The target is a RelE/StbE family addiction module toxin from Parabacteroides.

Target sequence: MQINWSRKALLQLDIIINQCVDLFGERIAIRFYRQLSDYEKRLSKNPLLGPPEPLLQNRKRNYRGLIIHDHFKLIYYITNKGIIQIADMWDTRREPAKLAKRIK

Starting nanobody (VHH), numbered sequentially along the chain: DVQLQASGGGSVQAGGSLRLSCVASQNGYMEAVFGWYRQVPGSQRERVALIFPPITVRAGSVEGRFTISRDNAKNSIYLQMNNLKPEDSAVYYCRATNDFEYWGQGTQVTVSS

Computed backbone of the complex, before any changes:
Amino acid sequence: MQINWSRKALLQLDIIINQCVDLFGERIAIRFYRQLSDYEKRLSKNPLLGPPEPLLQNRKRNYRGLIIHDHFKLIYYITNKGIIQIADMWDTRREPAKLAKRIK
Amino acid sequence: DVQLQASGGGSVQAGGSLRLSCVASQNGYMEAVFGWYRQVPGSQRERVALIFPPITVRAGSVEGRFTISRDNAKNSIYLQMNNLKPEDSAVYYCRATNDFEYWGQGTQVTVSS
């Protein structure tokens, strides 16, 4: 199944990768990116891999959350055209209410 | 075993442009993260740019002047360098990183005043 990244999700990935390079160096950032790529491949083969997202249960879209690292989660839904839409990349250490504010 | 061949260096006056190319062997290309680095004699190699498609990470000193790009059809990574300054003079290296780290041979960039 095809995966599409929203602008919001790509902006978060940019922030996370740049912070990782600055704080931990390029080797750790590269490892993180390769892990993300592996999960993206798994998600493409199994679109239901992430369970329904409890923080977003009262929304028009059926959001799912896939943990791809210790504390990073892909927030996504499946469109009517059968496309996996990555809506956000979320740091689970942040206040949960902030995720609800970021996603309609 | 990613093999890397860097090219495109040369001499240019300040304000000029150069495009560096790095051709990677087919095997391991799609799994690798690529970057450009530079080194002045007596100094450590410094990062110029990394590419994590579709995003890039660039050093602040080259922000807005250098662009890294990737052409998967040609197994190639490019560094477009605009508005070159004498302080950009260095040997430029491309690197591929997967489970291992692979370096190309350097290409000299010389920017004269």

Every structure and binding outcome here comes from computation rather than measurement.

## Variant 1: F52Y

Mutating F to Y at position 52, in CDR2, is predicted to diminish binding greatly. The phenylalanine nestles among the target's I17, A29, I30 and Y33, whereas the tyrosine variant cannot be placed reliably. This greasy patch between helices probably offers no partner for a buried hydroxyl.

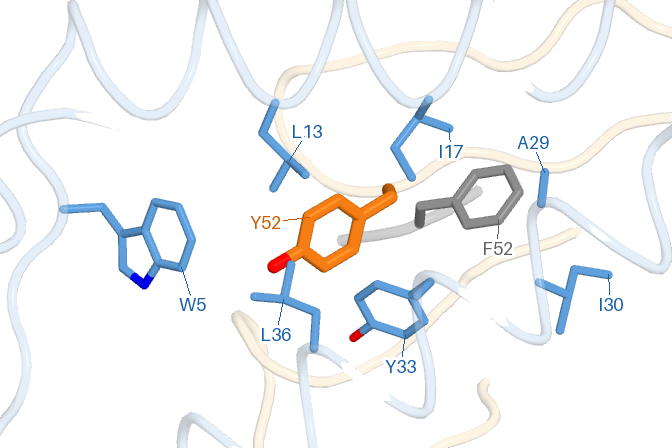
F to Y at position 52, with the old side chain gray, the new one orange, and target residues, including I17, A29, I30 and Y33, blue. These views use one predicted model apiece and draw its polar contacts as dashes; the text follows the consensus of the predictions, so the two can differ.

## Variant 2: P54M

For P to M at position 54, in CDR2, the predicted effect is neutral. Methionine keeps proline's contact with target L10 and also reaches W5 and Y33. Backbone hydrogen bonds from binder E31 and P53 disappear while one forms from N98, so gains and losses may cancel.

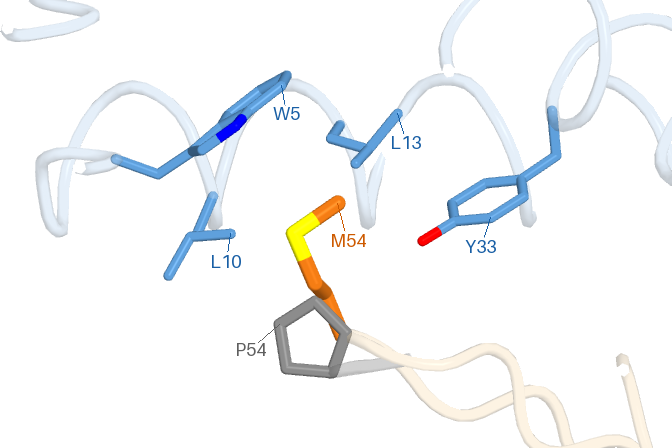
P to M at position 54, with target W5, L10, L13 and Y33.

## Variant 3: N98A

Changing N to A at position 98, in CDR3, leaves predicted binding about the same. Either residue only grazes target R34. Binder E31 trades its backbone hydrogen bond to that arginine for a salt bridge with target K41.

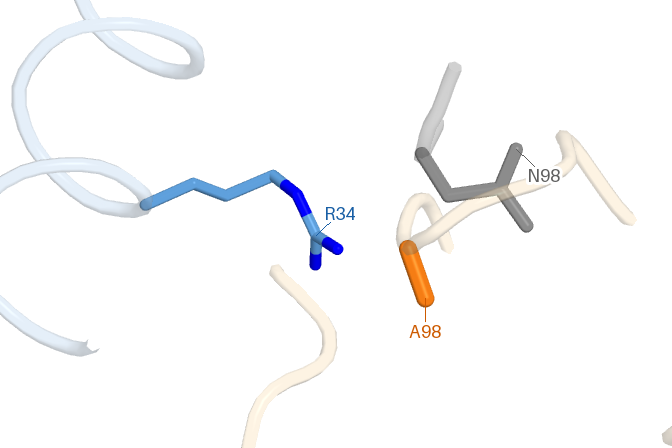
N to A at position 98, beside target R34.

## Variant 4: F52I

The predicted effect of F to I at position 52 is strongly negative, and no dependable binding arrangement emerges. Isoleucine is hydrophobic, but its smaller, branched shape probably cannot span the patch from target I17 to Y33 as the flat ring does.

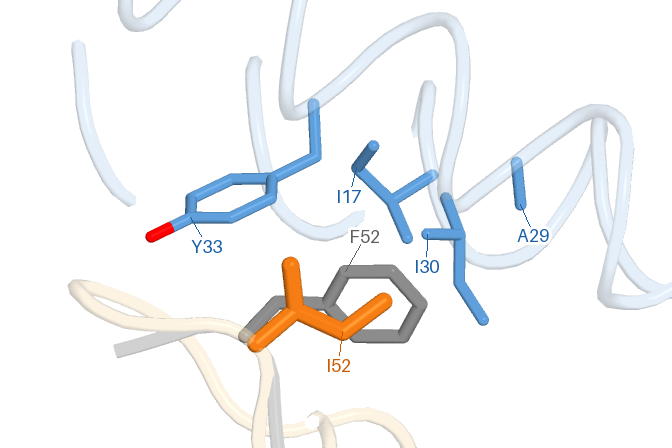
F to I at position 52, with target I17, A29, I30 and Y33.

## Variant 5: N98G

With N to G at position 98, predicted binding is essentially unchanged. Glycine brushes target R34 just as asparagine does. Together with the alanine result, this suggests that the amide contributes little here.

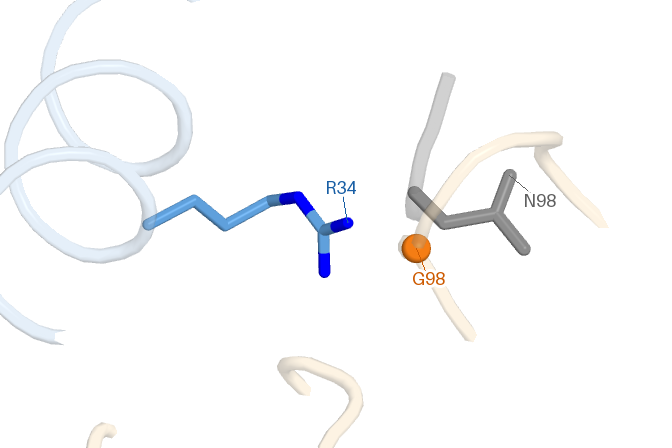
N to G at position 98, beside target R34.

## Variant 6: I55L

Mutating I to L at position 55, in CDR2, is predicted to diminish binding. Isoleucine lies along target L13, D14 and I17, while leucine meets L10 and L13. Binder P54 also loses target L10, and binder V57 loses target N18. Moving the side chain's branch point seems to unsettle the loop's fit along this helix.

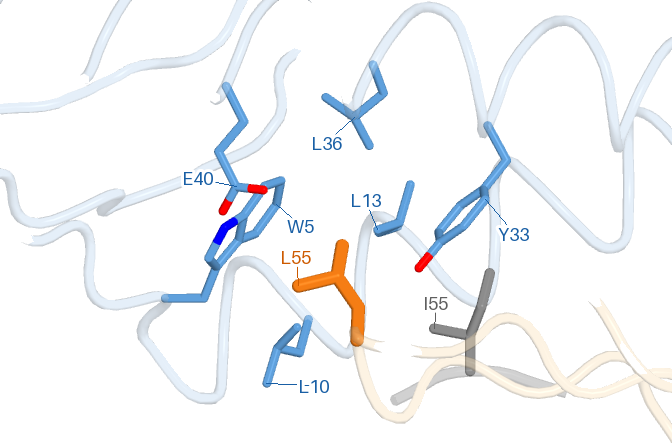
I to L at position 55, with the old binder laid onto the new pose near target L10, L13 and Y33.

## Variant 7: E101S

The mutation E to S at position 101, in CDR3, has a neutral predicted effect. Glutamate only skims target R27, and serine makes no lasting contact, so the opposite charges apparently add little.

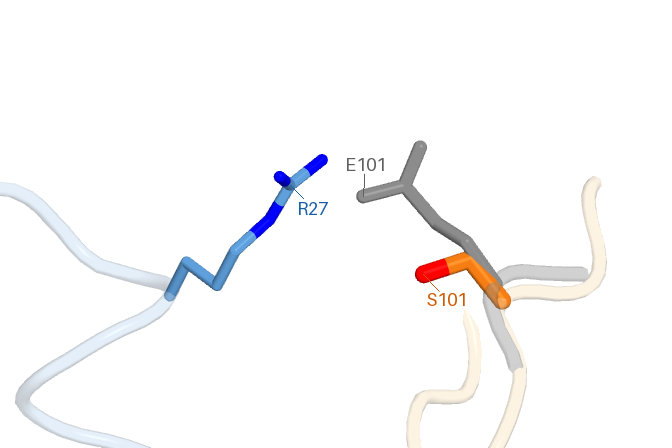
E to S at position 101, beside target R27.

## Variant 8: A32L

Predicted binding holds steady with A to L at position 32, in CDR1. Neither side chain engages the target consistently. Binder F52 gains a contact with target V21, without evident benefit.

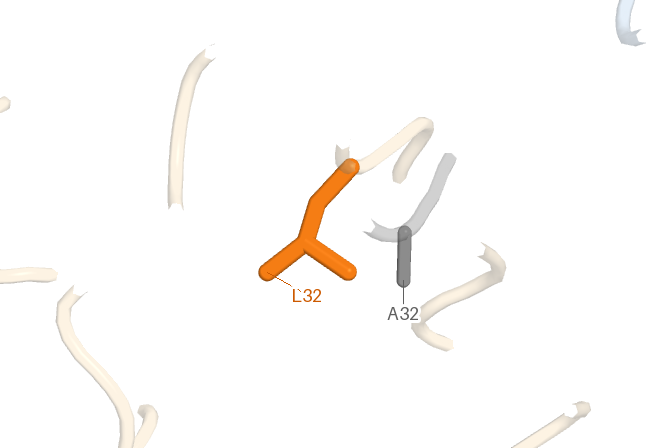
A to L at position 32, with no target residue close enough to draw.

## Variant 9: L50Q

Changing L to Q at position 50, in CDR2, is predicted to diminish binding sharply. Leucine has only a marginal contact with target E26, yet with glutamine the placement of the binder becomes uncertain. That contact does not explain so large a loss, though leucine may support the binder's own hydrophobic surface.

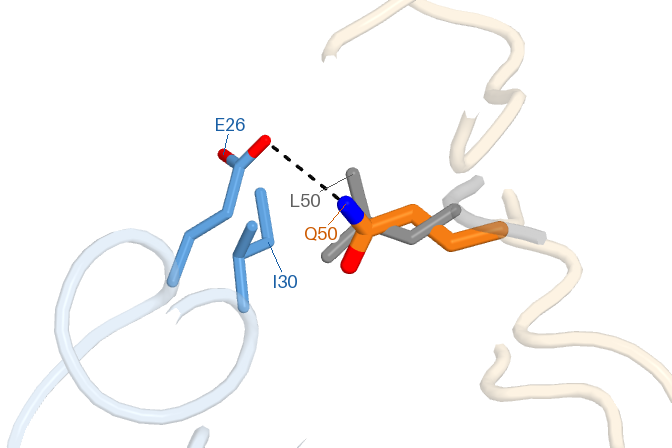
L to Q at position 50, with target E26 and I30.

## Variant 10: A32F

Mutating A to F at position 32 is predicted to boost binding, and this variant replaces the starting sequence as the working design. Unlike alanine, the ring lightly touches target Y33. Binder F52 also gains target V21, but it did so in the neutral leucine variant too. The contacts thus leave the gain largely unexplained, although the ring might steady CDR1.

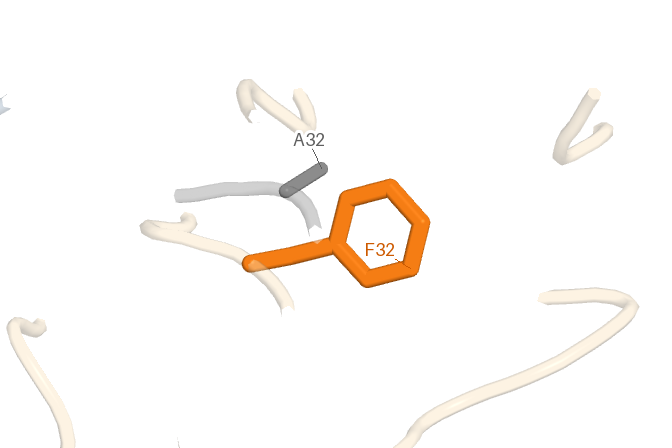
A to F at position 32, with no target residue close enough to draw.

## Variant 11: F52K

For F to K at position 52, the predicted effect is strongly negative. In the working design the ring rests against target I17, V21, A29, I30 and Y33, and lysine yields no trustworthy complex. Burying a charge among these residues is likely to be costly.

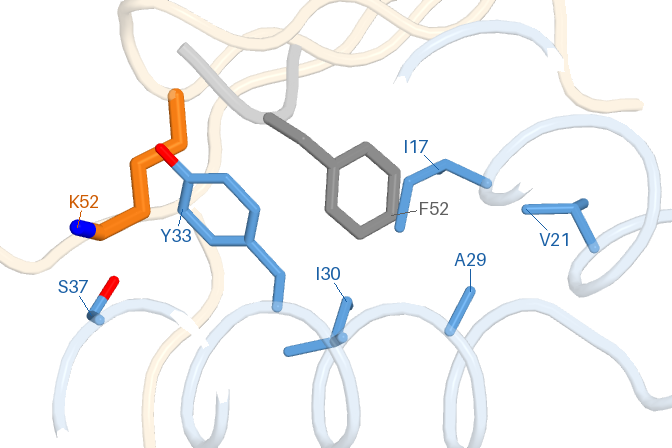
F to K at position 52, with target I17, V21, A29, I30 and Y33.

## Variant 12: V57T

The mutation V to T at position 57, in CDR2, is predicted to boost binding greatly, and it joins F32 in the working design. Valine leans on target N18 and V21, whereas threonine has no persistent target contact. Binder I55 also loses target I17.

The gains lie elsewhere. Binder Y29 forms a hydrogen bond to target W5, binder M30 settles against target E40, and binder P54 reaches target W5. Replacing a methyl group with a hydroxyl may release one edge of the interface and let CDR1 engage at another.

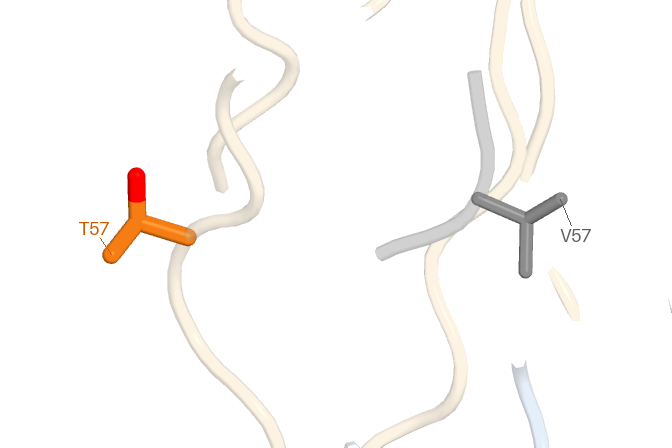
V to T at position 57, with the old binder laid onto the new pose and no target residue close enough to draw.

## Variant 13: F32H

Changing F to H at position 32 has a large negative predicted effect. Both rings merely graze target Y33, but binder Y29 loses its hydrogen bonds to target W5 and E40, along with its packing against E40. A new salt bridge from binder E31 to target K41 does not compensate. The smaller, more polar ring may hold CDR1 less well.

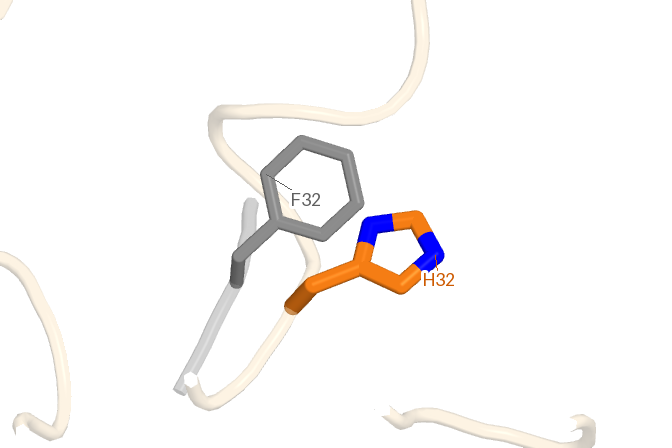
F to H at position 32, with no target residue close enough to draw.

## Variant 14: N98D

Mutating N to D at position 98 is predicted to diminish binding greatly. Aspartate brushes target I30 as well as R34 but forms no salt bridge, and binder Y29 again lets go of target W5 and E40. Since alanine and glycine were tolerated, the added charge may be responsible, though those mutations were made in an earlier working design.

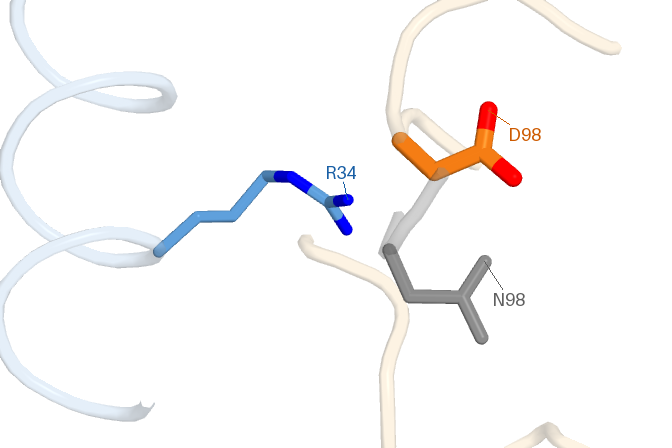
N to D at position 98, beside target R34.

## Variant 15: R95N

With R to N at position 95, in CDR3, the predicted effect is strongly negative. Arginine forms a salt bridge with target E26, while the shorter, uncharged asparagine makes no stable contact. Losing that charge pair is the likely cause, although binder R58 also slips away from target N18.

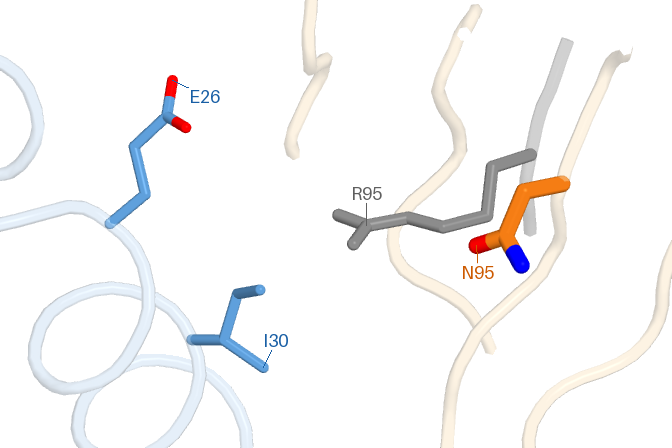
R to N at position 95, with target E26 and I30.

## Variant 16: P53R

The mutation P to R at position 53, in CDR2, is predicted to diminish binding steeply. Proline's backbone accepts a hydrogen bond from target Y33. Arginine also bonds to Y33, lies against it and target L13, and forms a salt bridge with target E40. However, the binder shifts, and its Y29 loses target W5 and E40. The new contacts seem to displace more valuable ones.

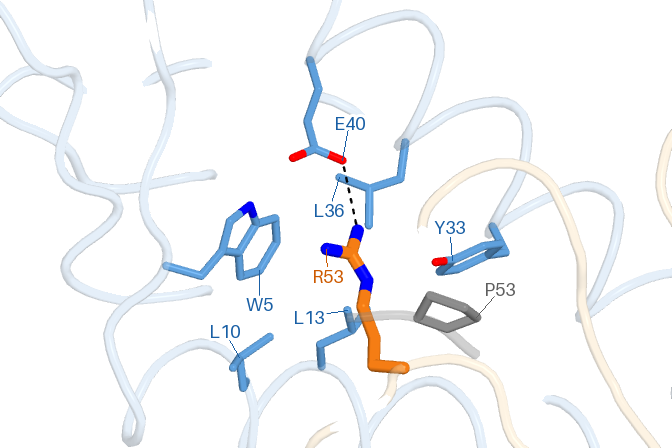
P to R at position 53, with target L13, Y33 and E40.

## Variant 17: P54I

A large negative effect is predicted for P to I at position 54. Isoleucine retains proline's contacts with target W5 and L10 and adds L13, but binder Y29 detaches from target W5 and E40. Methionine was tolerated before Y29 bonded to W5, so either isoleucine's branching fits poorly or proline matters more in the present arrangement.

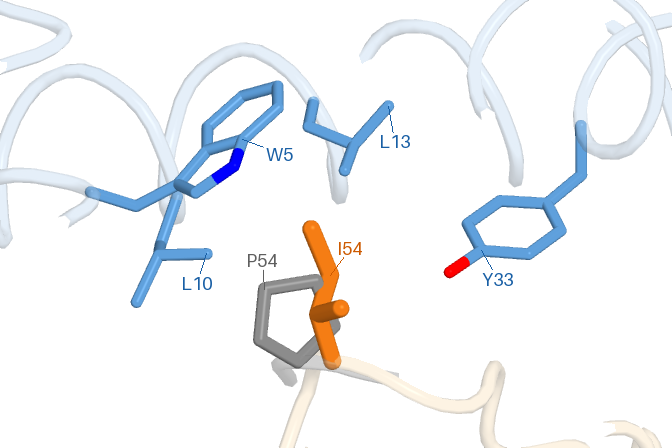
P to I at position 54, with target W5, L10, L13 and Y33.

## What the predictions favor

The best design is variant 12, which carries A to F at position 32 and V to T at position 57. Together, these mutations are predicted to boost binding greatly over the start, and the interface is modelled with confidence.

Final sequence: DVQLQASGGGSVQAGGSLRLSCVASQNGYMEFVFGWYRQVPGSQRERVALIFPPITTRAGSVEGRFTISRDNAKNSIYLQMNNLKPEDSAVYYCRATNDFEYWGQGTQVTVSS

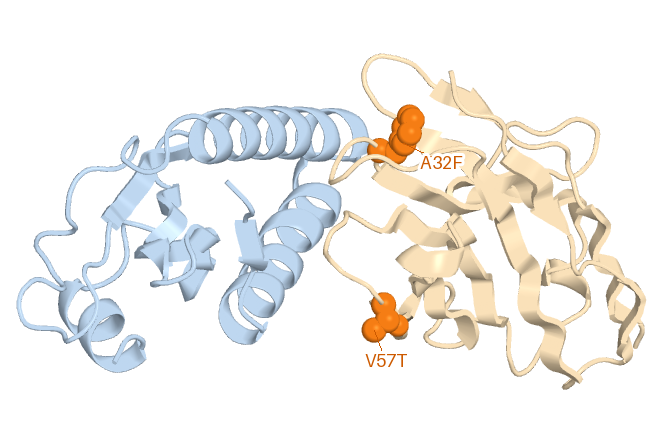
The final complex, with the target pale blue, the binder pale orange, and the mutated side chains F32 and T57 as orange spheres.

The predictions favor a closely fitted hydrophobic center on the target's helices. Binder F52 covers target I17, V21, A29, I30 and Y33, flanked by the binder's V33, L50 and T97. In CDR2, prolines at 53 and 54 and isoleucine at 55 suit the neighboring target surface around W5, L10, L13 and Y33.

Polar contacts surround this center. Target E26 pairs with the positive charges of binder R47 and R95 and the hydroxyl of binder Y37, while binder R58 engages target D14 and N18. In CDR1, Y29 bonds to target W5 and E40, and M30 lies along the target helix from Y33 to E40. Phenylalanine at binder position 32 and threonine at 57 appear to help indirectly.

The predictions argue against altering the binder's F52 ring, placing a polar residue at 50, removing the charge at 95 or adding a negative one at 98. They also disfavor extra local contacts that come at the expense of binder Y29, since every variant that loses its hydrogen bonds is predicted to bind far more weakly.